A binder for this bacterial DUF1330 domain-containing protein had to cover nonpolar surface while accommodating the charges around it. The site combined a helix, where small alanines lay among long arginines, lysines and glutamates, with neighboring strands bearing hydrophobic and acidic side chains.

Target sequence: MAVNPTGEALKKFLEEDPGGPVVMLNLLRFAPGGRKPYAEYAREVAKRFSARYGVEVLYAGEGSTALVAEDGQAWDAVMLVRYPSREAFSRMVADPEYREVTGLRTQALTEAVLQATTPWNPGARPREDAG

Starting minibinder, 94 residues: LSRAERRERLKRRLFRLIKEFLELIKDDPDIDLDNADRSTRRNFARAAREFFRRNGIDPQSFALFIFLLWSVSDSDDDDDIDDLADVLADMFSQ

Co-folded model of the target and the binder:
């Protein structure tokens, strides 16, 4: 049961890169007591990597009533995280400093979906011209 | 005030407010968030939103604010609270 991307998945992810920002869908199922180490992981990412790699959490919420779902399709938490490019995401996960904290994420989760999406309207940002 | 001075002032304020908030919820009978049920987590989030808004900090301006606040909710270690205040101050001070 995978909670971390494989090298094969990362290779395909980069090969399929349409350019522009990527929004990563995170569907999370926590291990017993896993919310605390996951929060610690999120704090480390915000502190050490967000500015460097352009990590922006667009939405984070606790899973609630699953109004339409098959067995196993309800999740404990949902996050949408934007990166400026697929390359930026890939550089972050390859960073040895990031690998120091992935154990917190692995410990926190029994199951996860990490799925790339391409925004239907990626250019709607008002201004970011002094980049 | 310079940018660095505003950031540092905000960090000190967040440190105090986080400690005050955690003291307010200390008597919550389900303080052990590792075993908290959904309604307790929802009540924590509601209380945090009220407290921080009342003190001039809008938690909705940062999507993970409440969840990160939870990460220090049972900590006796001021270093953890200080670390969180640093992270939040950086994000609010941009």
């Amino acid at each position: 049961m995978a909670v971390n991307p494989t090298g094969e998945a990362l290779k395909k992810f980069l090969e399929e890169d349409p350019g522009g920002p990527v929004v990563m869908l995170n569907l999370l199922r926590f291990a017993p007591g896993g919310r605390k180490p996951y929060a610690e992981y999120a704090r480390e990412v915000a502190k050490r990597f967000s500015a460097r790699y352009g990590v922006e959490v667009l939405y984070a919420g606790e899973g609630s009533t699953a109004l339409v779902a098959e067995d196993g399709q309800a999740w404990d938490a949902v996050m949408l995280v934007r990166y400026p490019s697929r390359e930026a995401f890939s550089r972050m996960v390859a960073d040895p400093e990031y690998r120091e904290v992935t154990g917190l994420r692995t410990q926190a989760l029994t199951e996860a979906v990490l799925q790339a999406t391409t925004p239907w309207n990626p250019g709607a940002r008002p201004r970011e011209d002094a980049g | 005030l310079s940018r660095a001075e505003r950031r540092e002032r905000l960090k000190r304020r967040l440190f105090r407010l986080i400690k005050e908030f955690l003291e307010l919820i200390k008597d919550d009978p389900d303080i052990d968030l590792d075993n908290a049920d959904r309604s307790t987590r929802r009540n924590f989030a509601r209380a945090a939103r009220e407290f921080f808004r009342r003190n001039g900090i809008d938690p909705q301006s940062f999507a993970l604010f409440i969840f990160l606040l939870w990460s220090v909710s049972d900590s006796d270690d001021d270093d953890d609270i200080d670390d969180l205040a640093d992270v939040l101050a950086d994000m609010f001070s941009q």

All structures and outcomes here came from prediction, and none was measured.

In the starting model, the binder's third helix lay across the site, with L64 against the target's strands and F67, L68 and S71 along its helix. Binder R41, on the second helix, paired with target E62, and the loop residue D74 paired with target K36. From the binder's fourth helix, D83, L84 and V87 met the target's R43 and K47. Each candidate was made from the working design, the best up to that point, and compared with it.

The first candidate combined R38->K, L64->F and F67->P. Binder R38, on the second helix, had grazed target E62, while L64 had rested on target V57, A60 and M79, and F67 on target F30, R35, Y38 and A39. It came out far behind in the prediction, with no reliable bound arrangement. Proline lacks a backbone hydrogen bond donor and may have disrupted the third helix, although its effect was not isolated.

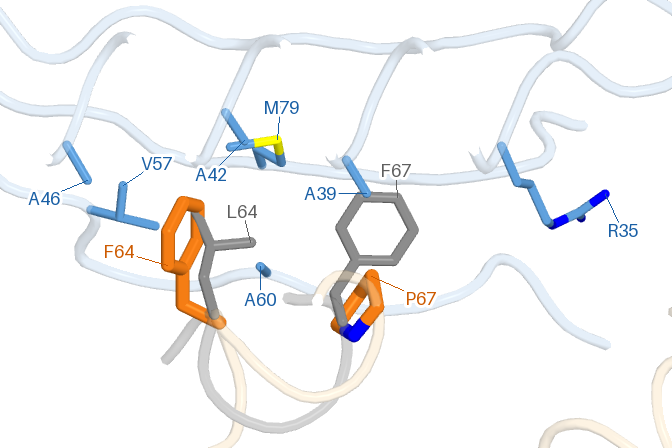
L64->F and F67->P overlaid on the earlier pose near target A39, V57 and M79, with old side chains gray, new ones orange and target residues blue. In every panel, a dashed line is a polar contact in that particular model; only those that persist from model to model count as bonds in the text.

Next came R41->Y, S61->N and D80->E. Binder R41 had paired with target E62 but also sat near the like charge of target R35. The loop residue S61 had no steady partner, and D80, on the fourth helix, scarcely reached target R43. This candidate scored above the start and became the working design. Y41 lay against target R35 and E62, N61 brushed the target strand from V57 to A60, and E80 formed a salt bridge with target R43. Relief of charge repulsion and glutamate's extra reach may both have helped.

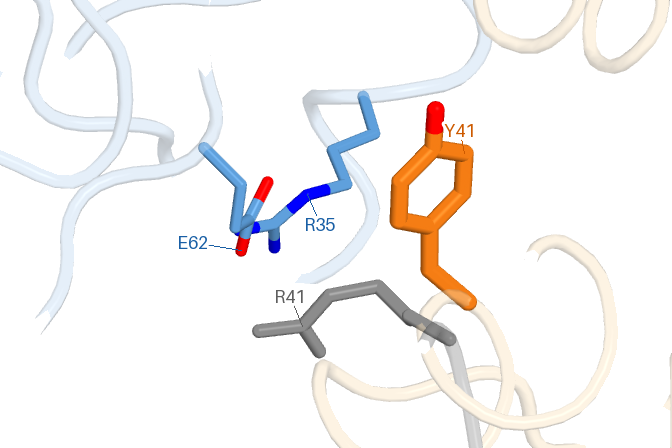
R41->Y beside target R35 and E62.

R38->N, L68->K and V72->R were tried together. Binder R38 now paired with target E62 near target R35, L68 covered target A42 and R43, and V72 skimmed target K36 and R43. The set was expected to reduce affinity sharply and gave no trustworthy complex. Added positive charges facing a basic target helix were a plausible cause.

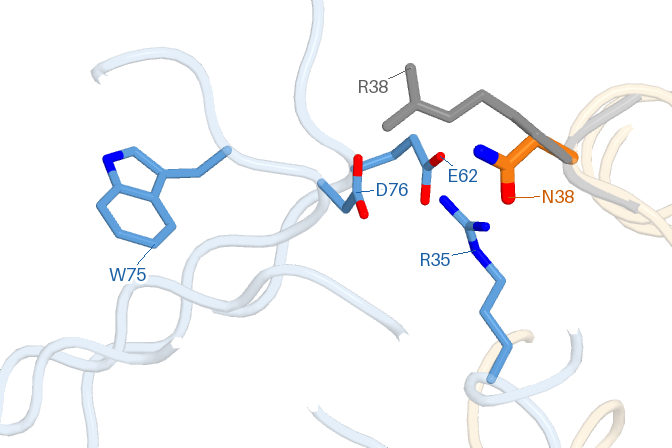
R38->N overlaid on the earlier pose near target R35, E62 and D76.

Another candidate carried R38->H, S71->Y and L84->E. Besides R38's salt bridge to target E62, this involved S71, which sat against target A39 and E40 and hydrogen bonded to target R43, and L84, which leaned on that same arginine. It scored far below the working design and could not be placed with confidence. Tyrosine may have been too large for the serine's close approach.

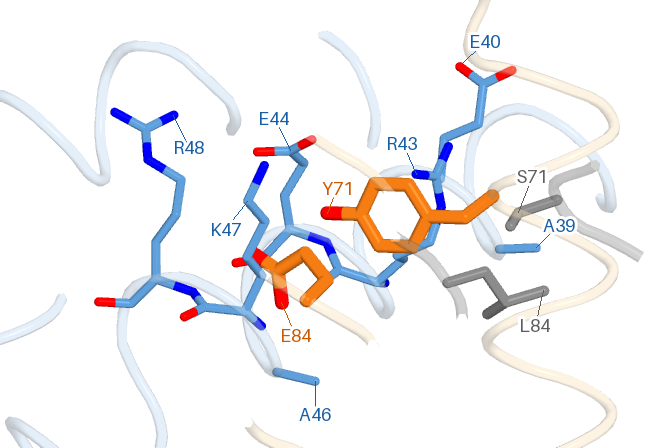
S71->Y and L84->E overlaid on the earlier pose near target A39, E40, R43 and K47.

R38->M, L68->F and D83->S altered the binder's salt bridge partners for target E62 and K47, along with the leucine over target A42 and R43. The candidate fell well behind in the prediction. M38 still touched target E62 and F68 kept the leucine's partners, but both salt bridges were gone. Binder L64 also lost target A60, and F67 lost target F30 and R35, suggesting that the larger ring had shifted the helix.

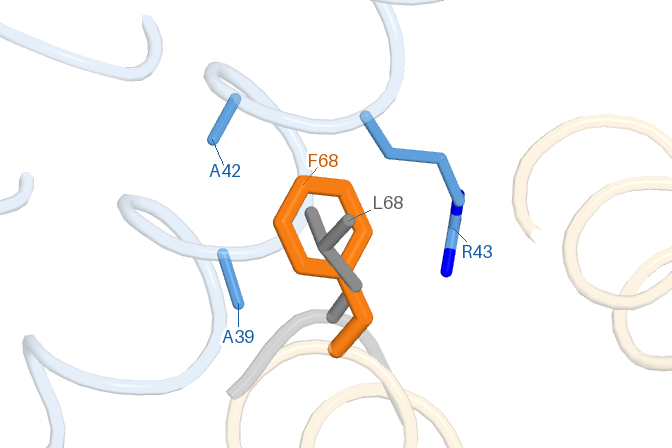
L68->F beside target A39, A42 and R43.

Y41->F, S71->R and E80->R followed. Binder Y41 had lain against target R35 and E62, while S71 and E80 had both made polar contacts with target R43. A large loss of affinity was predicted, and no dependable pose emerged. Confronting the target's arginine with two more arginines probably turned attraction into repulsion.

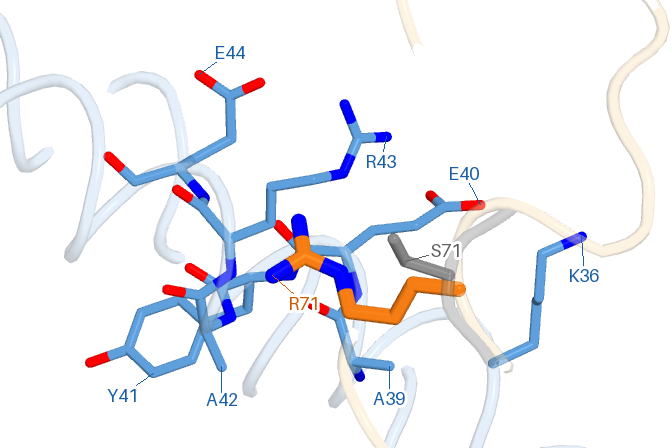
S71->R overlaid on the earlier pose near target A39, E40 and R43.

The next set was Y41->Q, W70->F and M91->F. Binder Y41 had contacted target R35 and E62, W70 on the third helix had covered target R35 and K36, and M91 on the fourth had just reached target A46. This candidate scored far lower. Q41 retained only target R35, F70 met target R35, K36 and A39, and F91 settled on target A46. Binder L64 lost target A60 and F67 lost target F30 and R35, so gains at the edge may have come at the expense of central packing.

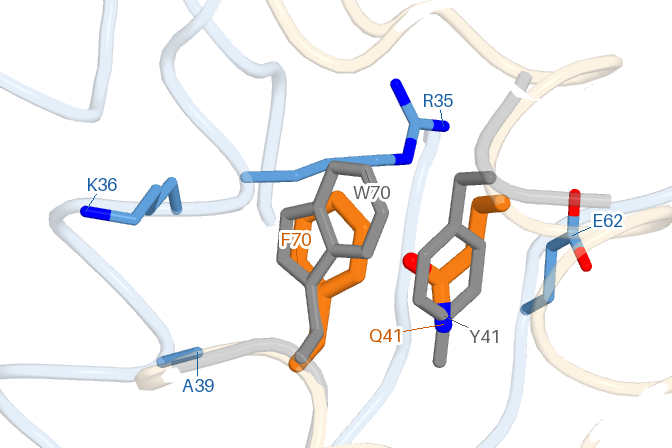
W70->F and Y41->Q beside target R35, K36, A39 and E62.

F67->V, L68->K, W70->S and S71->N all fell on the binder's third helix, where the old residues had covered target F30 and the helical face from R35 to R43. The candidate came out far behind, without a credible predicted complex. Removing two aromatic rings and putting a charge in place of leucine probably stripped away too much nonpolar contact.

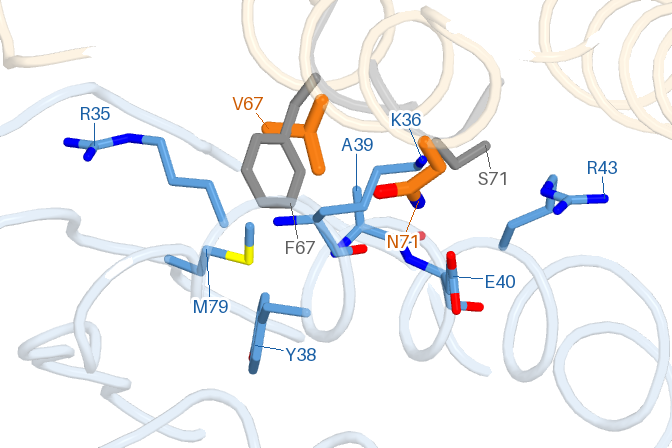
F67->V and S71->N overlaid on the earlier pose near target Y38, A39, R43 and M79.

Y41->K, L69->A, W70->F and S71->F were then combined. Binder Y41 and W70 had shared target R35, L69 had no steady contact, and S71 had met target A39, E40 and R43. These replacements were expected to reduce affinity greatly, and the binder's placement became uncertain. Lysine may have restored the repulsion with target R35, while phenylalanine at 71 added bulk and could not hydrogen bond.

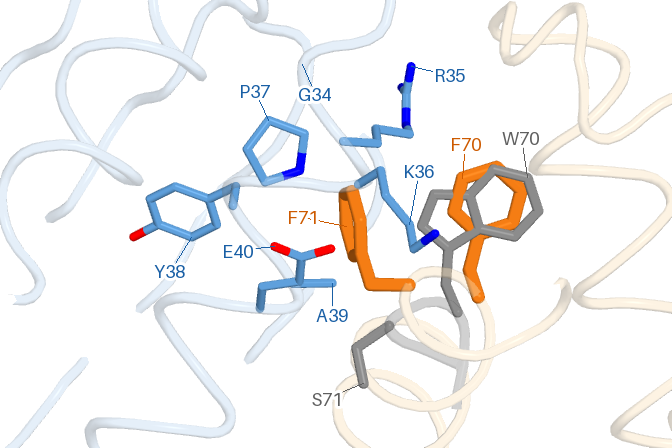
S71->F and W70->F overlaid on the earlier pose near target R35, K36, A39 and E40.

In L64->H, L68->I and E80->D, the outgoing leucines had covered target V57, A60, A42 and R43, and the glutamate had paired with target R43. The result scored far below the working design. H64 kept only target V57, I68 kept the leucine's partners, and D80 hardly reached target R43. Shortening the acid apparently cost the salt bridge, although the polar histidine or the branching of isoleucine could also have mattered.

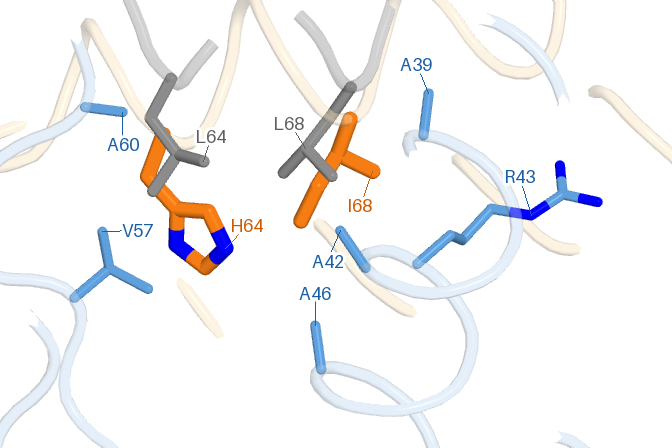
L68->I and L64->H beside target A42, R43, V57 and A60.

A63->G, L64->Y and F67->M also lay on the third helix. Binder A63 had grazed target A60, L64 had rested on target V57 and A60, and F67 on target F30, R35, Y38 and A39. This candidate came out ahead in the prediction and was carried forward. G63 stayed near target A60, Y64 lay on target V57, and M67 reached target Y38, A39 and M79. Binder N61 gained a hydrogen bond to the backbone of target V57. Flexible methionine may have fitted better between the target's helix and strands, but no single replacement could be credited.

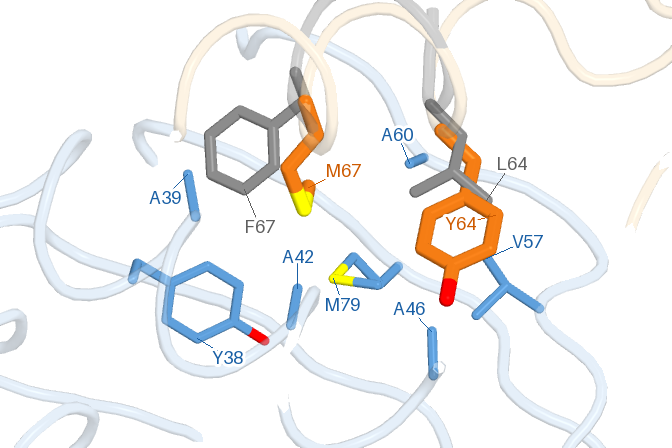
F67->M and L64->Y beside target Y38, A39, V57 and M79.

E50->R on the second helix was joined by Q60->K and S73->A in loops. Of the old residues, only S73 had touched the target, lightly, at its K36. The candidate scored about level with the working design, which was retained. None of the new side chains made steady contact, consistent with positions outside the main interface.

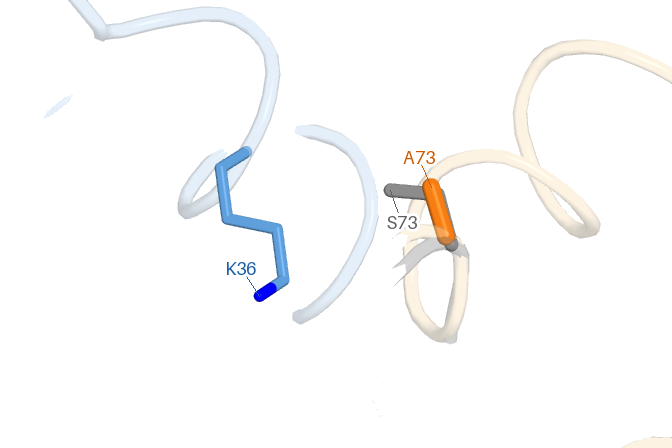
S73->A near target K36.

R38->E, N61->F and G63->M came next. Binder R38 now only skimmed target R35 and E62, N61 held the backbone of target V57, and G63 grazed target A60. The prediction put this candidate far behind. Yet E38 formed a salt bridge with target R35, F61 met target L58, and M63 met target E62. Losing the backbone hydrogen bond may have hurt, but the contacts did not readily explain so large a drop.

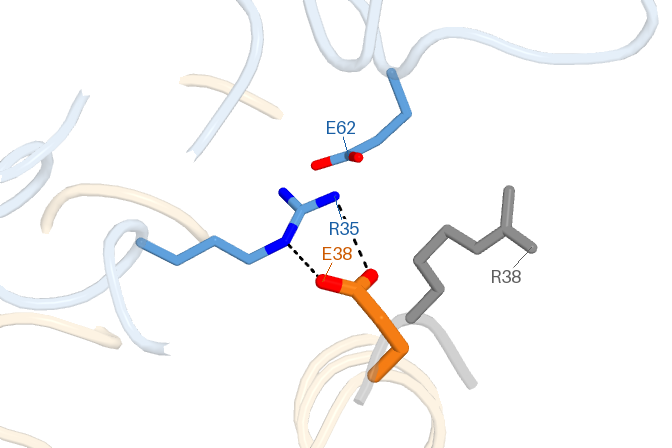
R38->E beside target R35 and E62.

Y41->L, N61->S and S71->Y changed the ring against target R35, the hydrogen bond partner of target V57, and the serine against target A39, E40 and R43. Affinity was expected to fall steeply, and no bound arrangement was convincing. Crowding at binder position 71 was again plausible, perhaps compounded by the shorter reach of serine at 61.

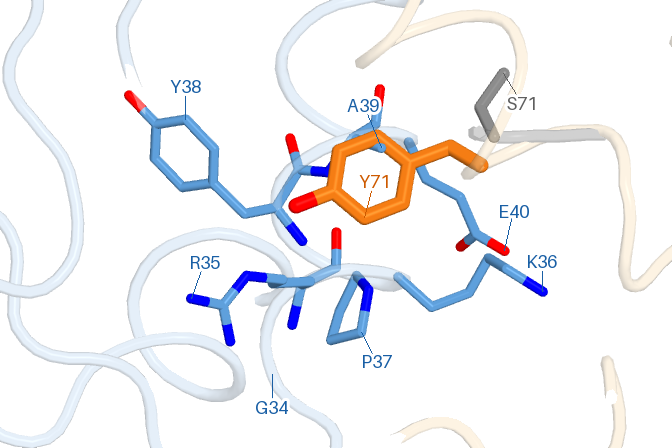
S71->Y overlaid on the earlier pose near target K36, A39 and E40.

Another candidate brought together S39->R, Q60->K, W70->Y and F92->L. Binder W70 had covered target R35, K36 and A39, whereas S39 on the second helix, Q60 in a loop and F92 on the fourth helix had no steady partners. It scored above the working design and took its place. Y70 kept the tryptophan's contacts, the other new residues stayed off the target, and binder R38 now rested against target R35. The smaller ring may have eased local packing, but the contacts left the cause unclear.

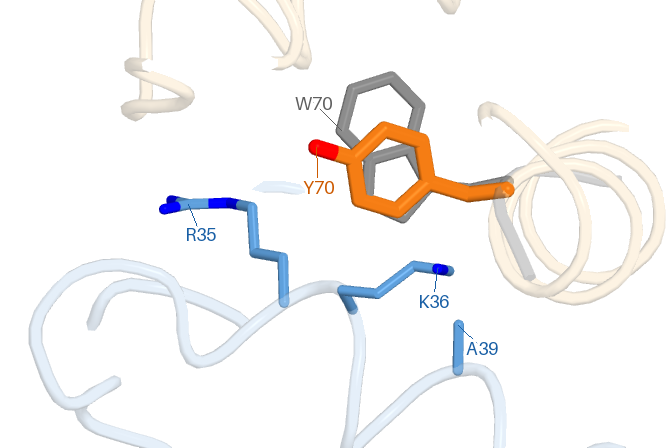
W70->Y beside target R35, K36 and A39.

G63->A, L68->W, Y70->F and S71->D returned to the third helix. Binder G63 had lain near target A60, L68 on target A42 and R43, and Y70 on target R35, K36 and A39, while S71 had hydrogen bonded to target R43. The candidate came out far behind in the prediction and had no reliable pose. Tryptophan may have overfilled the leucine's space, and aspartate would have placed a negative charge near target E40.

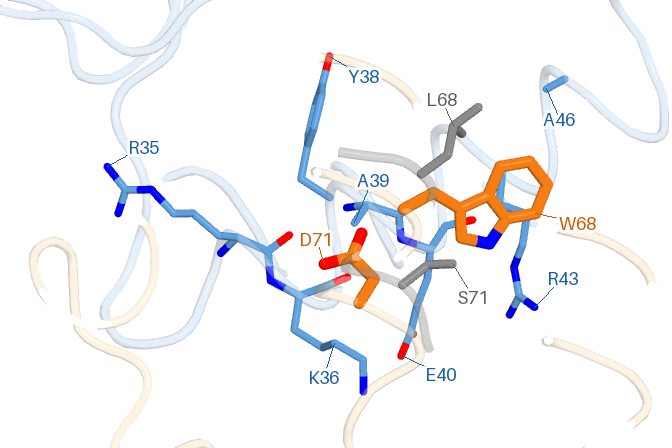
L68->W and S71->D overlaid on the earlier pose near target A39, E40 and R43.

M67->V, L68->H and S71->Y were also tried. Binder M67 had contacted target Y38, A39, A42 and M79, while L68 and S71 had continued along the target helix to its R43. This set scored far below the working design, with no well-defined complex. Valine probably lacked methionine's reach, and the two rings may have crowded the closely opposed helices.

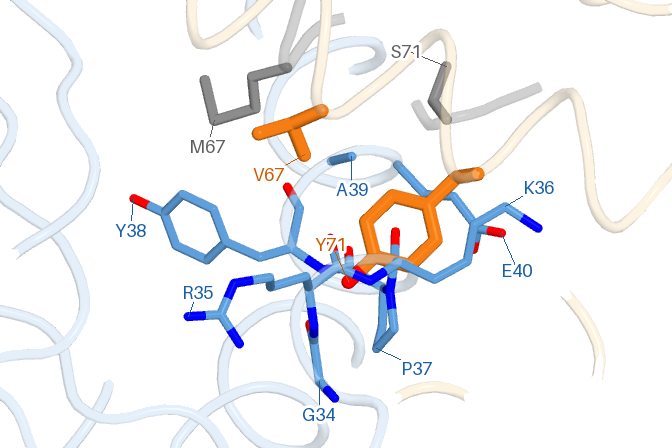
S71->Y and M67->V overlaid on the earlier pose near target Y38, A39 and E40.

The best design overall carried S39->R, R41->Y, Q60->K, S61->N, A63->G, L64->Y, F67->M, W70->Y, D80->E and F92->L. It came out far ahead of the start, with a confidently predicted interface.

Final sequence: LSRAERRERLKRRLFRLIKEFLELIKDDPDIDLDNADRRTYRNFARAAREFFRRNGIDPKNFGYFIMLLYSVSDSDDDDEIDDLADVLADMLSQ

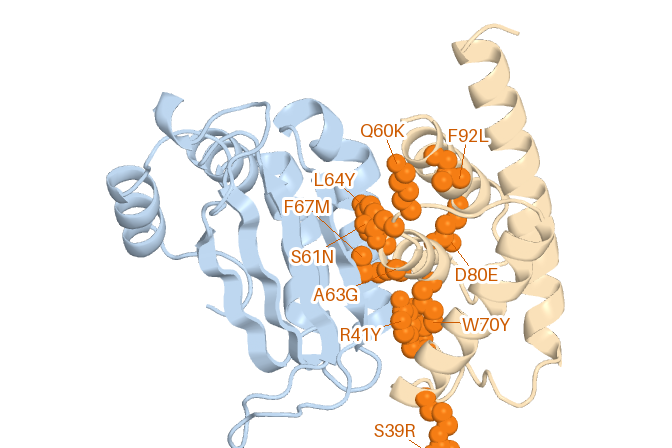
The whole final complex, with the target pale blue, the binder pale orange and side chains that differ from the start as orange spheres.

The predictions favored a binder whose third helix fitted closely against the target's A39 and A42. That meant flexible, nonpolar methionine at binder position 67, reaching target M79, with leucine at 68 and a small serine at 71 that hydrogen bonded to target R43. Tyrosines at binder positions 41, 64 and 70 flanked this center, covering target V57, R35 and K36, while binder N61 bonded to the backbone of target V57.

Around the center, the predictions favored complementary charges with enough reach: binder D74 for target K36, E80 for target R43, D83 for target K47, and R38 for target E62 and D76. Binder L84 and V87 added nonpolar contact along target R43, A46 and K47. They disfavored candidates with proline or valine at 67, larger or charged residues at 71, any tested substitute for L68 or R38, or new positive charges facing target R43. Because every replacement arrived with others, these preferences were inferred from combinations, with the most repeated evidence pointing to binder R38, L68 and S71 as residues to keep.